Q: What surface does this nanobody cover on its target, a stress responsive protein from Pseudomonadota?

A: It covers a mostly helical patch and the beginning of the strand that follows. Nothing here rests on a binding measurement: structures and outcomes alike are predictions.

Q: Here are the sequences, each numbered sequentially rather than by an antibody scheme.

Target: MILHIVLFTFKDGYSWQSPAALTAEAKSKDHPSHIQEIIAWMTGRNISDRDIAADFAVAGVFTDQAALQRYRVDPDHHVGATLWAKIATWQIIDIDLSADSCGVEGFHALMAVDSDSQD

Starting nanobody: QVQLVESGGGLVQPGGSLRLSCAASRSNISKDDAGWYRQAPGKERESVASHSPEGLGSYADSVKGRFTISRDNAKNTVYLQMNSLKPEDTAVYYCTTLNEESQEISWGQGTQVTVSS

In silico complex, binder last:
């Protein structure tokens, strides 16, 4: 299983007070209702006041790399990517959750809590 | 900056076919994600097809099996082959590219497709 994490940082002139940011956030939260490859999903706004903090995070769980690639090219994902590209830059990390070096014991429990949660 | 110009739109009868072209200039798009969107009168713009630099295509359910997205890197051009056209496919069609490394997005100005008898 693959954990896909994206950290977004607003470009100059954009913030959570921008209507475009609210639209991009809403599309990100809506991806699981349109993209069947998503096994588990969460989004969240940054609460840190540190200069190194990003502004928003998305985390998704996928069966394998092939499922992740189908997610990446999905038309619904492309809508989300175009909304974010206007207002932010991002960095990604993909983590193989089956790797022995992956210290995920507690993290698996958190991710399995509820994809149906009202977060 | 990438400049995108769509062509190939027009009036066609139901069941007909059109091929849309999106010619890119000022930069090479071989490493970009490409997409086609459409907007019908009174409706929101919707994504209909996407194509990765690796050649993977994906489609909205409403057009799957009828539309095919492709690209020709030698011509710096993205295509949308539209077959078995229906009146519901009537819209302005927009080409878009997203460069994954620079995270810049570009849009064309659109080409009209009208499916009517």
């Amino acid at each position: 299983m693959i954990l896909h994490i994206v950290l977004f940082t607003f470009k100059d002139g954009y913030s959570w007070q921008s209507p475009a940011a609210l639209t991009a956030e809403a599309k990100s939260k809506d991806h699981p209702s349109h993209i069947q490859e998503i096994i588990a999903w969460m989004t969240g706004r940054n609460i840190s006041d540190r200069d190194i903090a990003a502004d928003f995070a998305v985390a998704g769980v996928f069966t394998d790399q092939a499922a992740l690639q189908r997610y990446r090219v999905d038309p619904d994902h492309h809508v989300g990517a175009t909304l974010w590209a206007k207002i932010a830059t991002w960095q990604i990390i993909d983590i193989d959750l089956s790797a022995d070096s992956c210290g995920v014991e507690g993290f698996h429990a958190l991710m399995a809590v509820d994809s149906d949660s009202q977060d | 900056q990438v400049q995108l110009v769509e062509s190939g739109g027009g009036l066609v009868q139901p069941g007909g076919s059109l091929r849309l072209s999106c010619a890119a200039s000022r930069s090479n798009i071989s490493k970009d994600d490409a997409g086609w969107y459409r907007q019908a009168p009174g409706k929101e713009r919707e994504s209909v097809a996407s194509h990765s630099p690796e050649g993977l295509g994906s489609y909205a359910d409403s057009v799957k099996g009828r539309f095919t997205i492709s690209r020709d890197n030698a011509k710096n051009t993205v295509y949308l082959q539209m077959n078995s056209l229906k009146p519901e496919d009537t819209a302005v069609y927009y080409c878009t590219t997203l460069n994954e490394e620079s995270q810049e997005i570009s849009w064309g100005q659109g080409t009209q497709v009208t499916v009517s008898s």

How do the two meet?

A: The binder's CDR2 lies over the target's Gln69 and Val73, while binder Asp33, Glu54 and Glu100 form salt bridges with target Arg72. Framework residues cover the target's Pro75, His78, Val79 and Thr82, and CDR3 extends to its Ala85, Thr89 and Trp90. Each round is compared with the reference, the best design so far, and only improvements are kept.

Q: The first round changes the binder's leucine 56 to serine, in CDR2. What happens?

A: Leu56 rests against the target's Gln69 and Val73. Replacing it is expected to hurt. Serine only grazes Val73, and is probably too small and polar to cover that hydrophobic side chain.

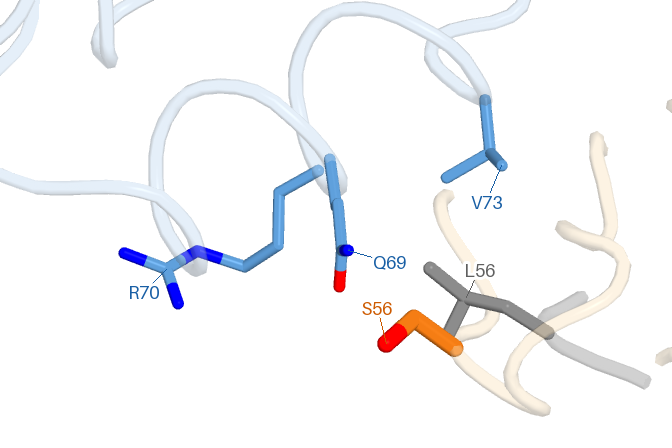
Leucine 56 to serine, with the old side chain gray, the new one orange, and target residues Gln69, Arg70 and Val73 blue. Throughout, dashed lines are the polar contacts of just the one model drawn; the discussion ignores those that don't recur across predictions.

Q: What about glutamine 103 to asparagine, in CDR3?

A: Gln103 lies along target Thr89 and Trp90 and hydrogen bonds to the Trp90 backbone. Predicted affinity falls. Asparagine keeps these interactions, so the contacts offer no explanation, though a shorter side chain may make them less comfortably.

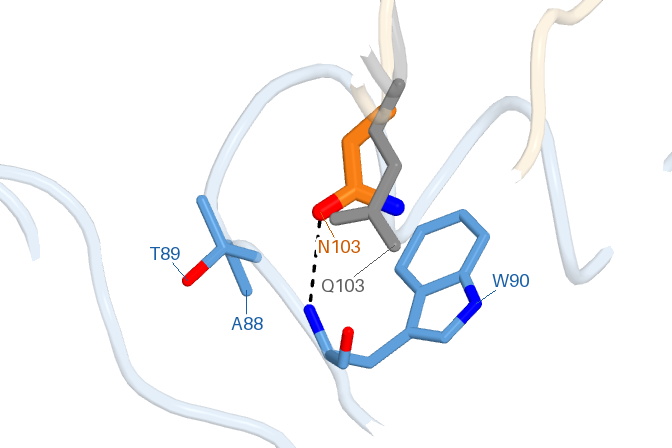
Glutamine 103 to asparagine, beside target Ala88, Thr89 and Trp90.

Q: And aspartate 33 to glutamate, in CDR1?

A: Asp33 forms a salt bridge with target Arg72. The mutant underperforms badly in silico, and its position on the target becomes uncertain. Since the charge is unchanged, the extra length is the likely problem.

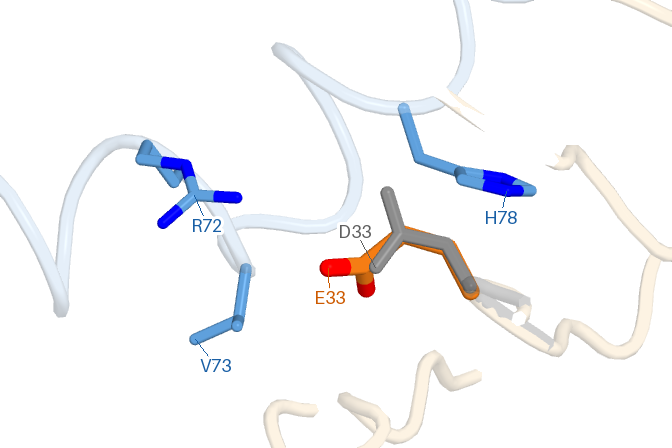
Aspartate 33 to glutamate, near target Arg72, Val73 and His78.

Q: How does isoleucine 105 to aspartate fare, in CDR3?

A: Ile105 sits against target Thr82 and Ala85. Predicted affinity is about unchanged, so isoleucine stays. Aspartate trades those contacts for a salt bridge with target Lys86, and the gain and loss may cancel.

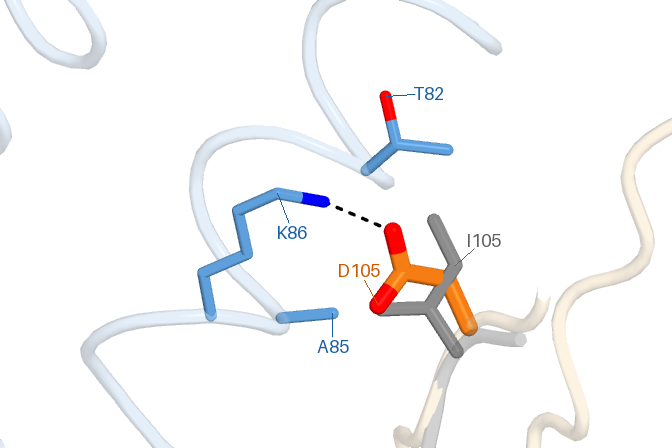
Isoleucine 105 to aspartate, with target Thr82, Ala85 and Lys86.

Q: What comes of serine 52 to aspartate, in CDR2?

A: Ser52 only brushes target Val73. This mutation is predicted to boost binding greatly, and it enters the reference. Asp52 hydrogen bonds to target Gln69 and settles against Val73, apparently putting an underused position to work. Its negative charge may also suit the nearby Arg72.

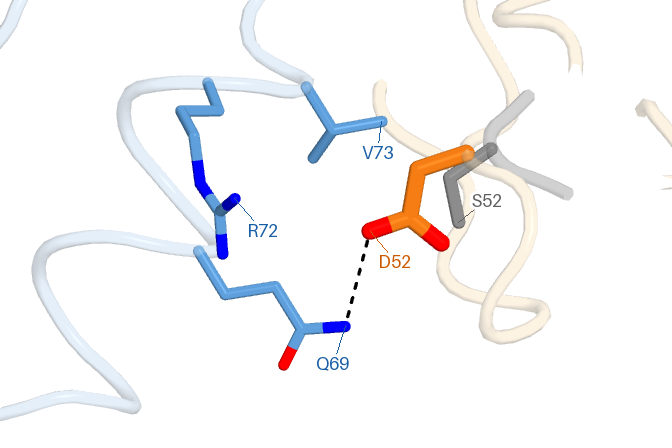
Serine 52 to aspartate, facing target Gln69, Arg72 and Val73.

Q: Next door, what about histidine 51 to lysine?

A: His51 has only marginal contact with target Val73. Predicted affinity falls steeply, and no reliable binding arrangement emerges. So slight a contact cannot explain this; the histidine may instead support the shape of CDR2.

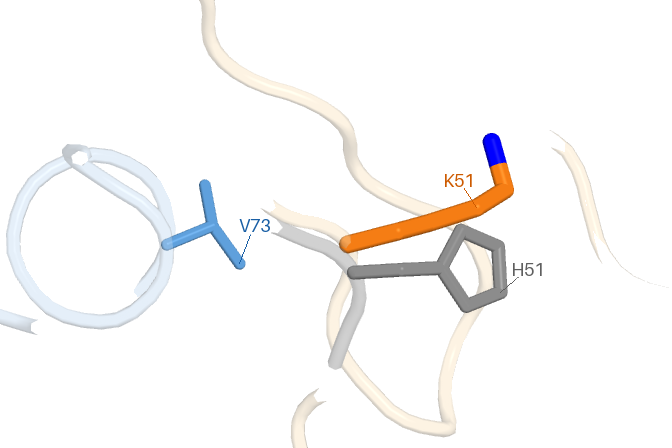
Histidine 51 to lysine, near target Val73.

Q: What does serine 58 to glycine do, also in CDR2?

A: Ser58 leans on target Val73. The mutation is expected to help, and Gly58 joins Asp52 in the reference. Glycine hardly reaches Val73, but the framework contacts shift: binder Tyr37 moves a hydrogen bond from target His78 to Thr82, and binder Ser47 gains one to His78. Removing the side chain may let the nanobody seat better.

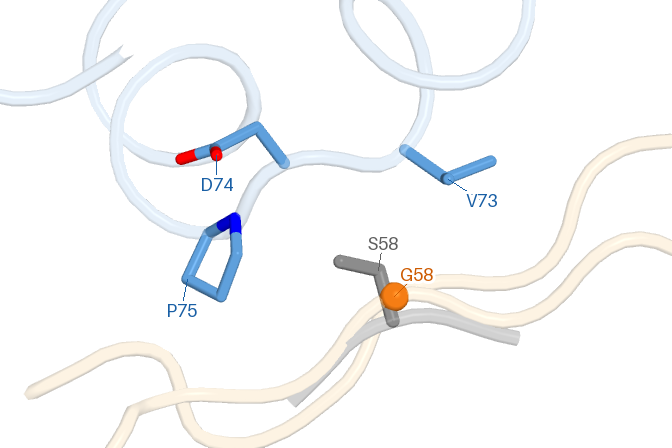
Serine 58 to glycine, alongside target Val73, Asp74 and Pro75.

Q: And the reverse exchange beside it, glycine 57 to serine?

A: Gly57 just skims target Val73. The serine version underperforms in silico. It adds no direct contact, while binder Tyr37 loses contact with target Thr82 and binder Ser47 with His78, despite new polar interactions elsewhere. The loop may need glycine's backbone freedom here.

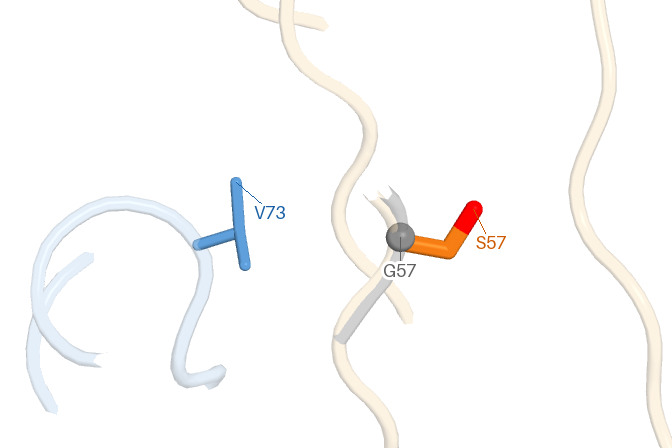
Glycine 57 to serine, near target Val73.

Q: Back in CDR3, how about isoleucine 105 to leucine?

A: The isoleucine still covers target Thr82 and Ala85. Binding is expected to stay much the same, and the reference stands. Leucine touches the same residues, which, together with the aspartate result, suggests a tolerant position.

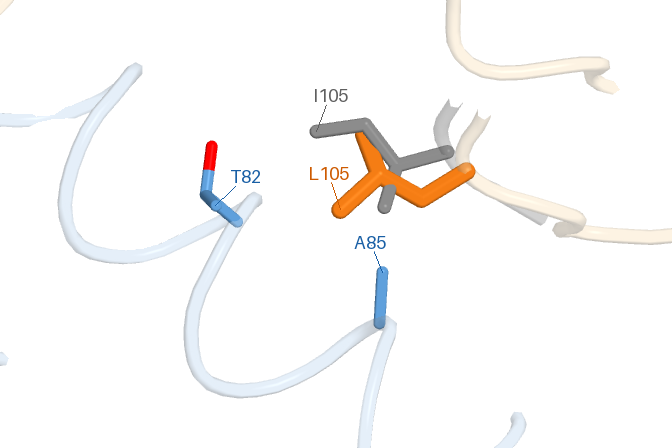
Isoleucine 105 to leucine, against target Thr82 and Ala85.

Q: What follows from glutamate 54 to tryptophan, in CDR2?

A: In the current reference, Glu54 only fleetingly meets target Gln69 and Arg72. The mutant performs about equally in silico and is not kept. Tryptophan is just as detached, while binder Asp52 gains a salt bridge with Arg72. Position 54 probably lies at the rim, with room to spare.

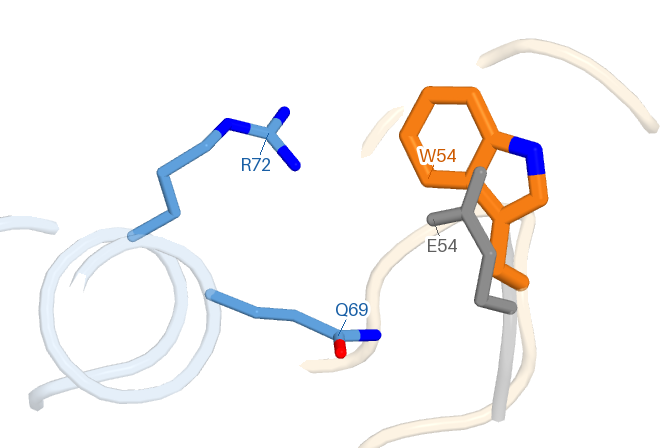
Glutamate 54 to tryptophan, near target Gln69 and Arg72.

Q: What about glycine 57 to leucine?

A: Again the glycine has little contact with target Val73. Leucine is predicted to diminish binding sharply. It gains no grip of its own, and amid rearranged contacts, binder Ser50 loses its hydrogen bond to target His78 and binder Asp52 its bond to Gln69. As with serine, a side chain here seems to disturb CDR2.

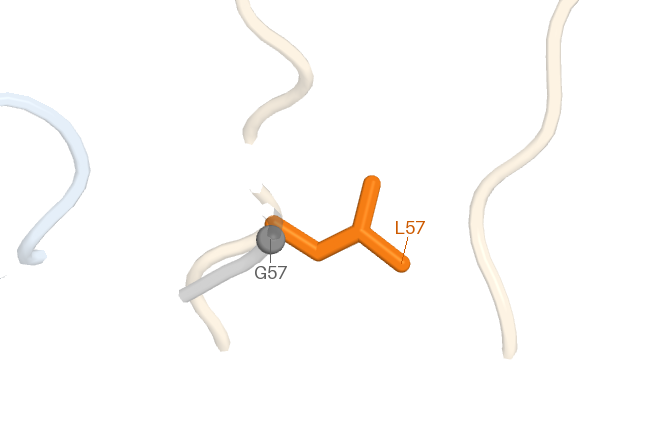
Glycine 57 to leucine, with no target residue close enough to draw.

Q: How does glycine 35 to tyrosine turn out, in CDR1?

A: Gly35 scarcely reaches target His78. The mutation is expected to hurt. The new ring does meet His78, but binder Thr96 loses its hydrogen bond there, and binder Tyr37 pulls away from target Val79 and Thr82. The added bulk probably crowds its neighbours.

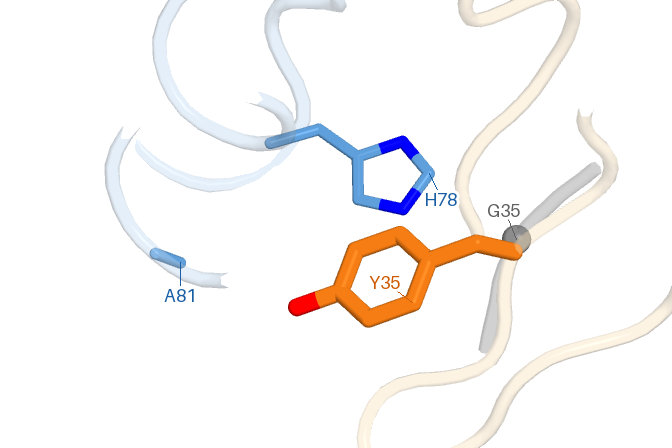
Glycine 35 to tyrosine, beside target His78 and Ala81.

Q: And histidine 51 to tryptophan?

A: His51 remains at the fringe of target Val73. In silico, this variant underperforms by a wide margin. Tryptophan finds no lasting target contact, and binder Ser50 loses its hydrogen bond to His78. With lysine also faring poorly, a structural role for the histidine looks plausible.

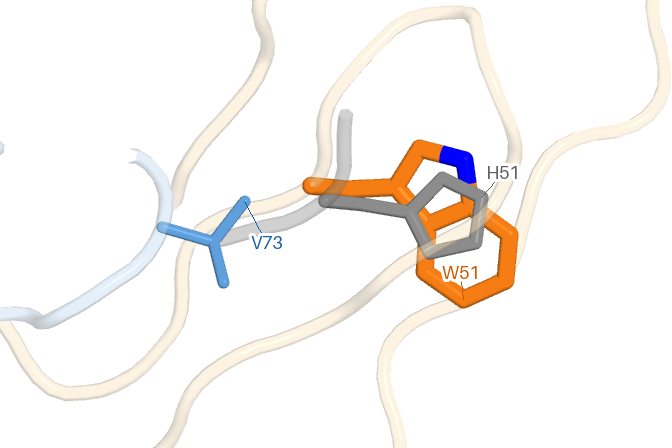
Histidine 51 to tryptophan, near target Val73.

Q: What happens with leucine 98 to isoleucine, in CDR3?

A: In the reference, Leu98 touches target Trp90. Predicted affinity rises, and Ile98 is carried forward. Isoleucine keeps Trp90 and adds target Ala81 and Ala85, while the backbone of binder Gln103 gains a hydrogen bond to target Lys11. Branching closer to the backbone seems to fit this hydrophobic patch better.

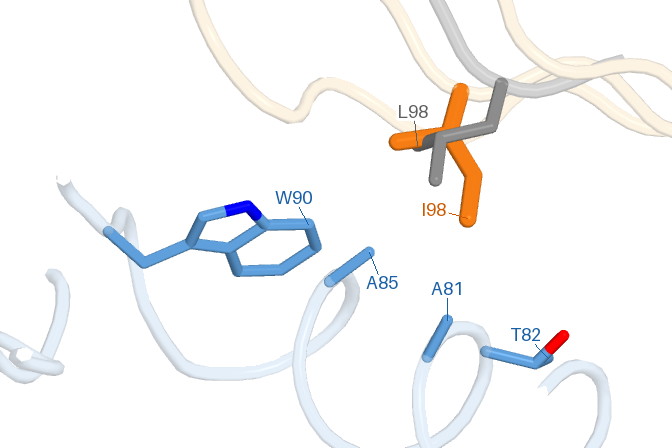
Leucine 98 to isoleucine, among target Ala81, Thr82, Ala85 and Trp90.

Q: What about glycine 58 to arginine?

A: Gly58 makes only glancing contact with target Val73. Arginine is predicted to diminish binding. It forms salt bridges with the target's Glu37 and Asp74 and hydrogen bonds to the Arg70 backbone, yet the bonds from binder Tyr37 to Thr82 and binder Ser47 to His78 disappear. Both arrived with glycine, so that seating may matter more than the new charge pairs.

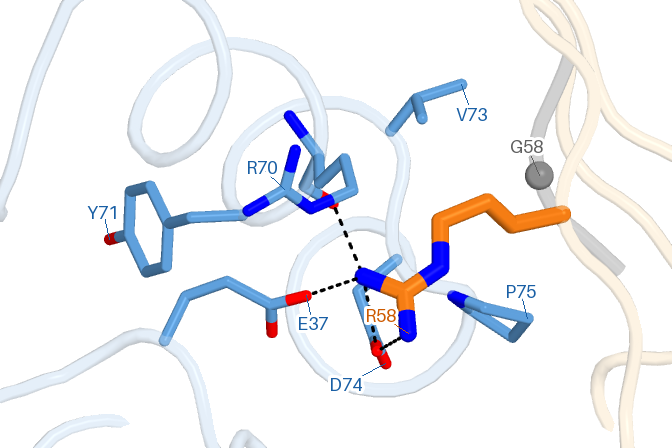
Glycine 58 to arginine, with target Glu37, Arg70, Val73 and Asp74.

Q: And serine 102 to asparagine, in CDR3?

A: Ser102 is only loosely associated with target Lys11 and Thr89. Predicted affinity holds roughly steady, so serine remains. Asparagine is equally peripheral and probably faces mostly solvent.

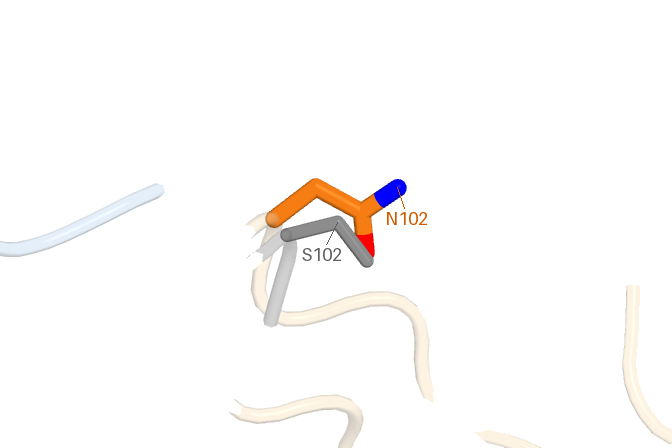
Serine 102 to asparagine, with no target residue near enough to show.

Q: How does serine 50 to glycine do, in CDR2?

A: Ser50 nestles against target Val73 and His78 and hydrogen bonds to the histidine. Predicted affinity falls. Glycine gives up that bond and keeps only a trace of contact with Val73, while binder Ile98 slips off target Ala85. The small hydroxyl side chain apparently helps anchor the interface.

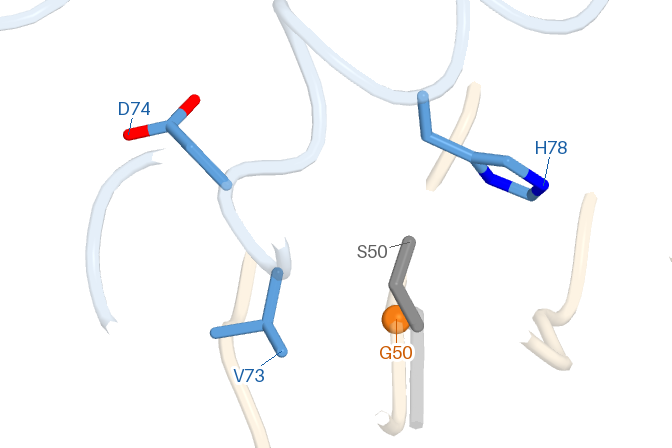
Serine 50 to glycine, near target Val73, Asp74 and His78.

Q: What about glutamine 103 to glycine?

A: Gln103 now hydrogen bonds to target Lys11 through its own backbone, besides engaging Thr89 and Trp90. The glycine mutant underperforms in silico. Only faint contacts remain, and the hydrogen bonds to Lys11 and Trp90 are gone. Taken with asparagine, this suggests that glutamine's full reach is useful.

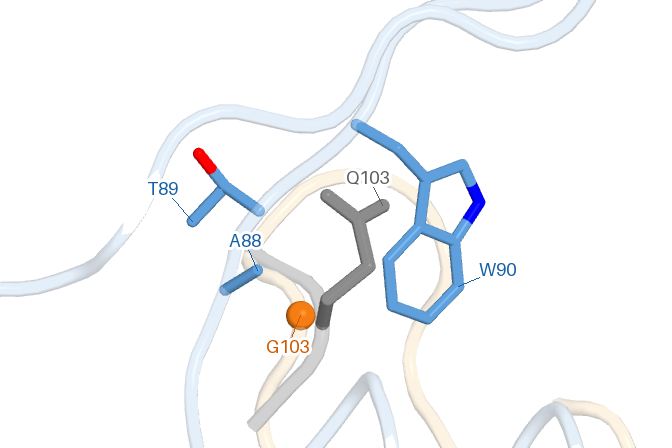
Glutamine 103 to glycine, beside target Ala88, Thr89 and Trp90.

Q: And threonine 96 to phenylalanine, in CDR3?

A: Thr96 hydrogen bonds to target His78. The mutation is expected to hurt considerably. Phenylalanine presses against His78 and Thr82 but cannot supply that bond, and binder Tyr37 and Ser47 lose their hydrogen bonds to His78 too. As at position 35, a large ring seems to disrupt a closely fitted polar site.

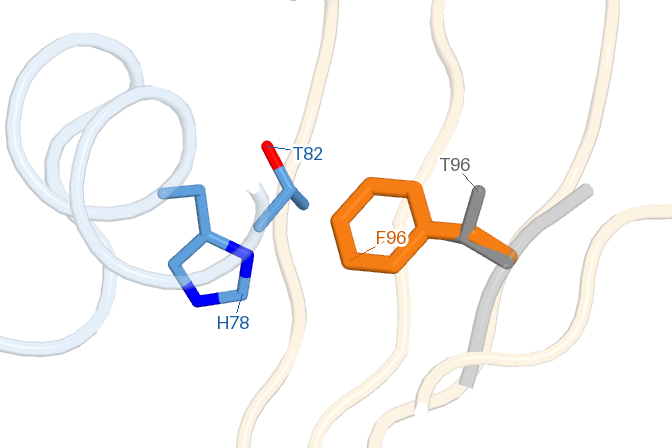
Threonine 96 to phenylalanine, against target His78 and Thr82.

Q: Which design comes out best overall?

A: It is the one combining serine 52 to aspartate, serine 58 to glycine and leucine 98 to isoleucine. It far outperforms the starting nanobody in silico, and its interface is predicted with confidence.

Final nanobody: QVQLVESGGGLVQPGGSLRLSCAASRSNISKDDAGWYRQAPGKERESVASHDPEGLGGYADSVKGRFTISRDNAKNTVYLQMNSLKPEDTAVYYCTTINEESQEISWGQGTQVTVSS

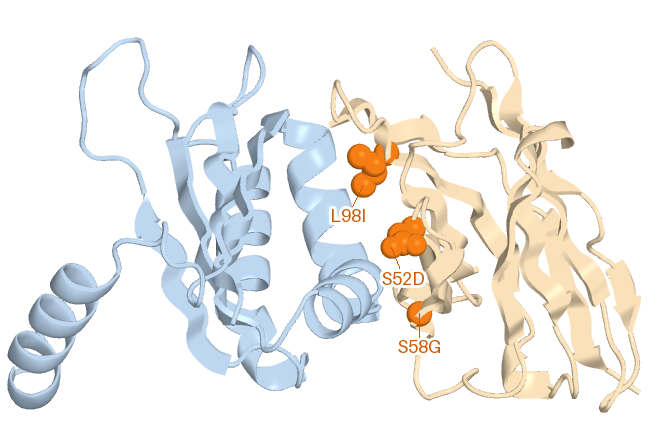
The final complex, with the target pale blue, the binder pale orange and the side chains that differ from the start as orange spheres.

Q: What does this target want from a binder?

A: The predictions favor small polar side chains around the target's His78, supplied by binder Ser47, Ser50 and Thr96, with binder Tyr37 reaching across to Thr82. The target's Gln69, Arg72 and Val73 suit short acids at binder positions 33 and 52 and a hydrophobic leucine at 56, with binder Glu100 also pairing with Arg72. The target's Ala81, Ala85 and Trp90 suit isoleucine at 98, and its strand edge suits glutamine at 103. Binder positions 54, 102 and 105 tolerate the replacements tried.

The predictions also favor keeping His51 and the glycines at 35, 57 and 58, although they hardly touch the target. They weigh against lengthening Asp33, trimming Ser50, Leu56 or Gln103, crowding His78 with aromatic rings, and adding salt bridges at the expense of the hydrogen bonds around His78 and Thr82.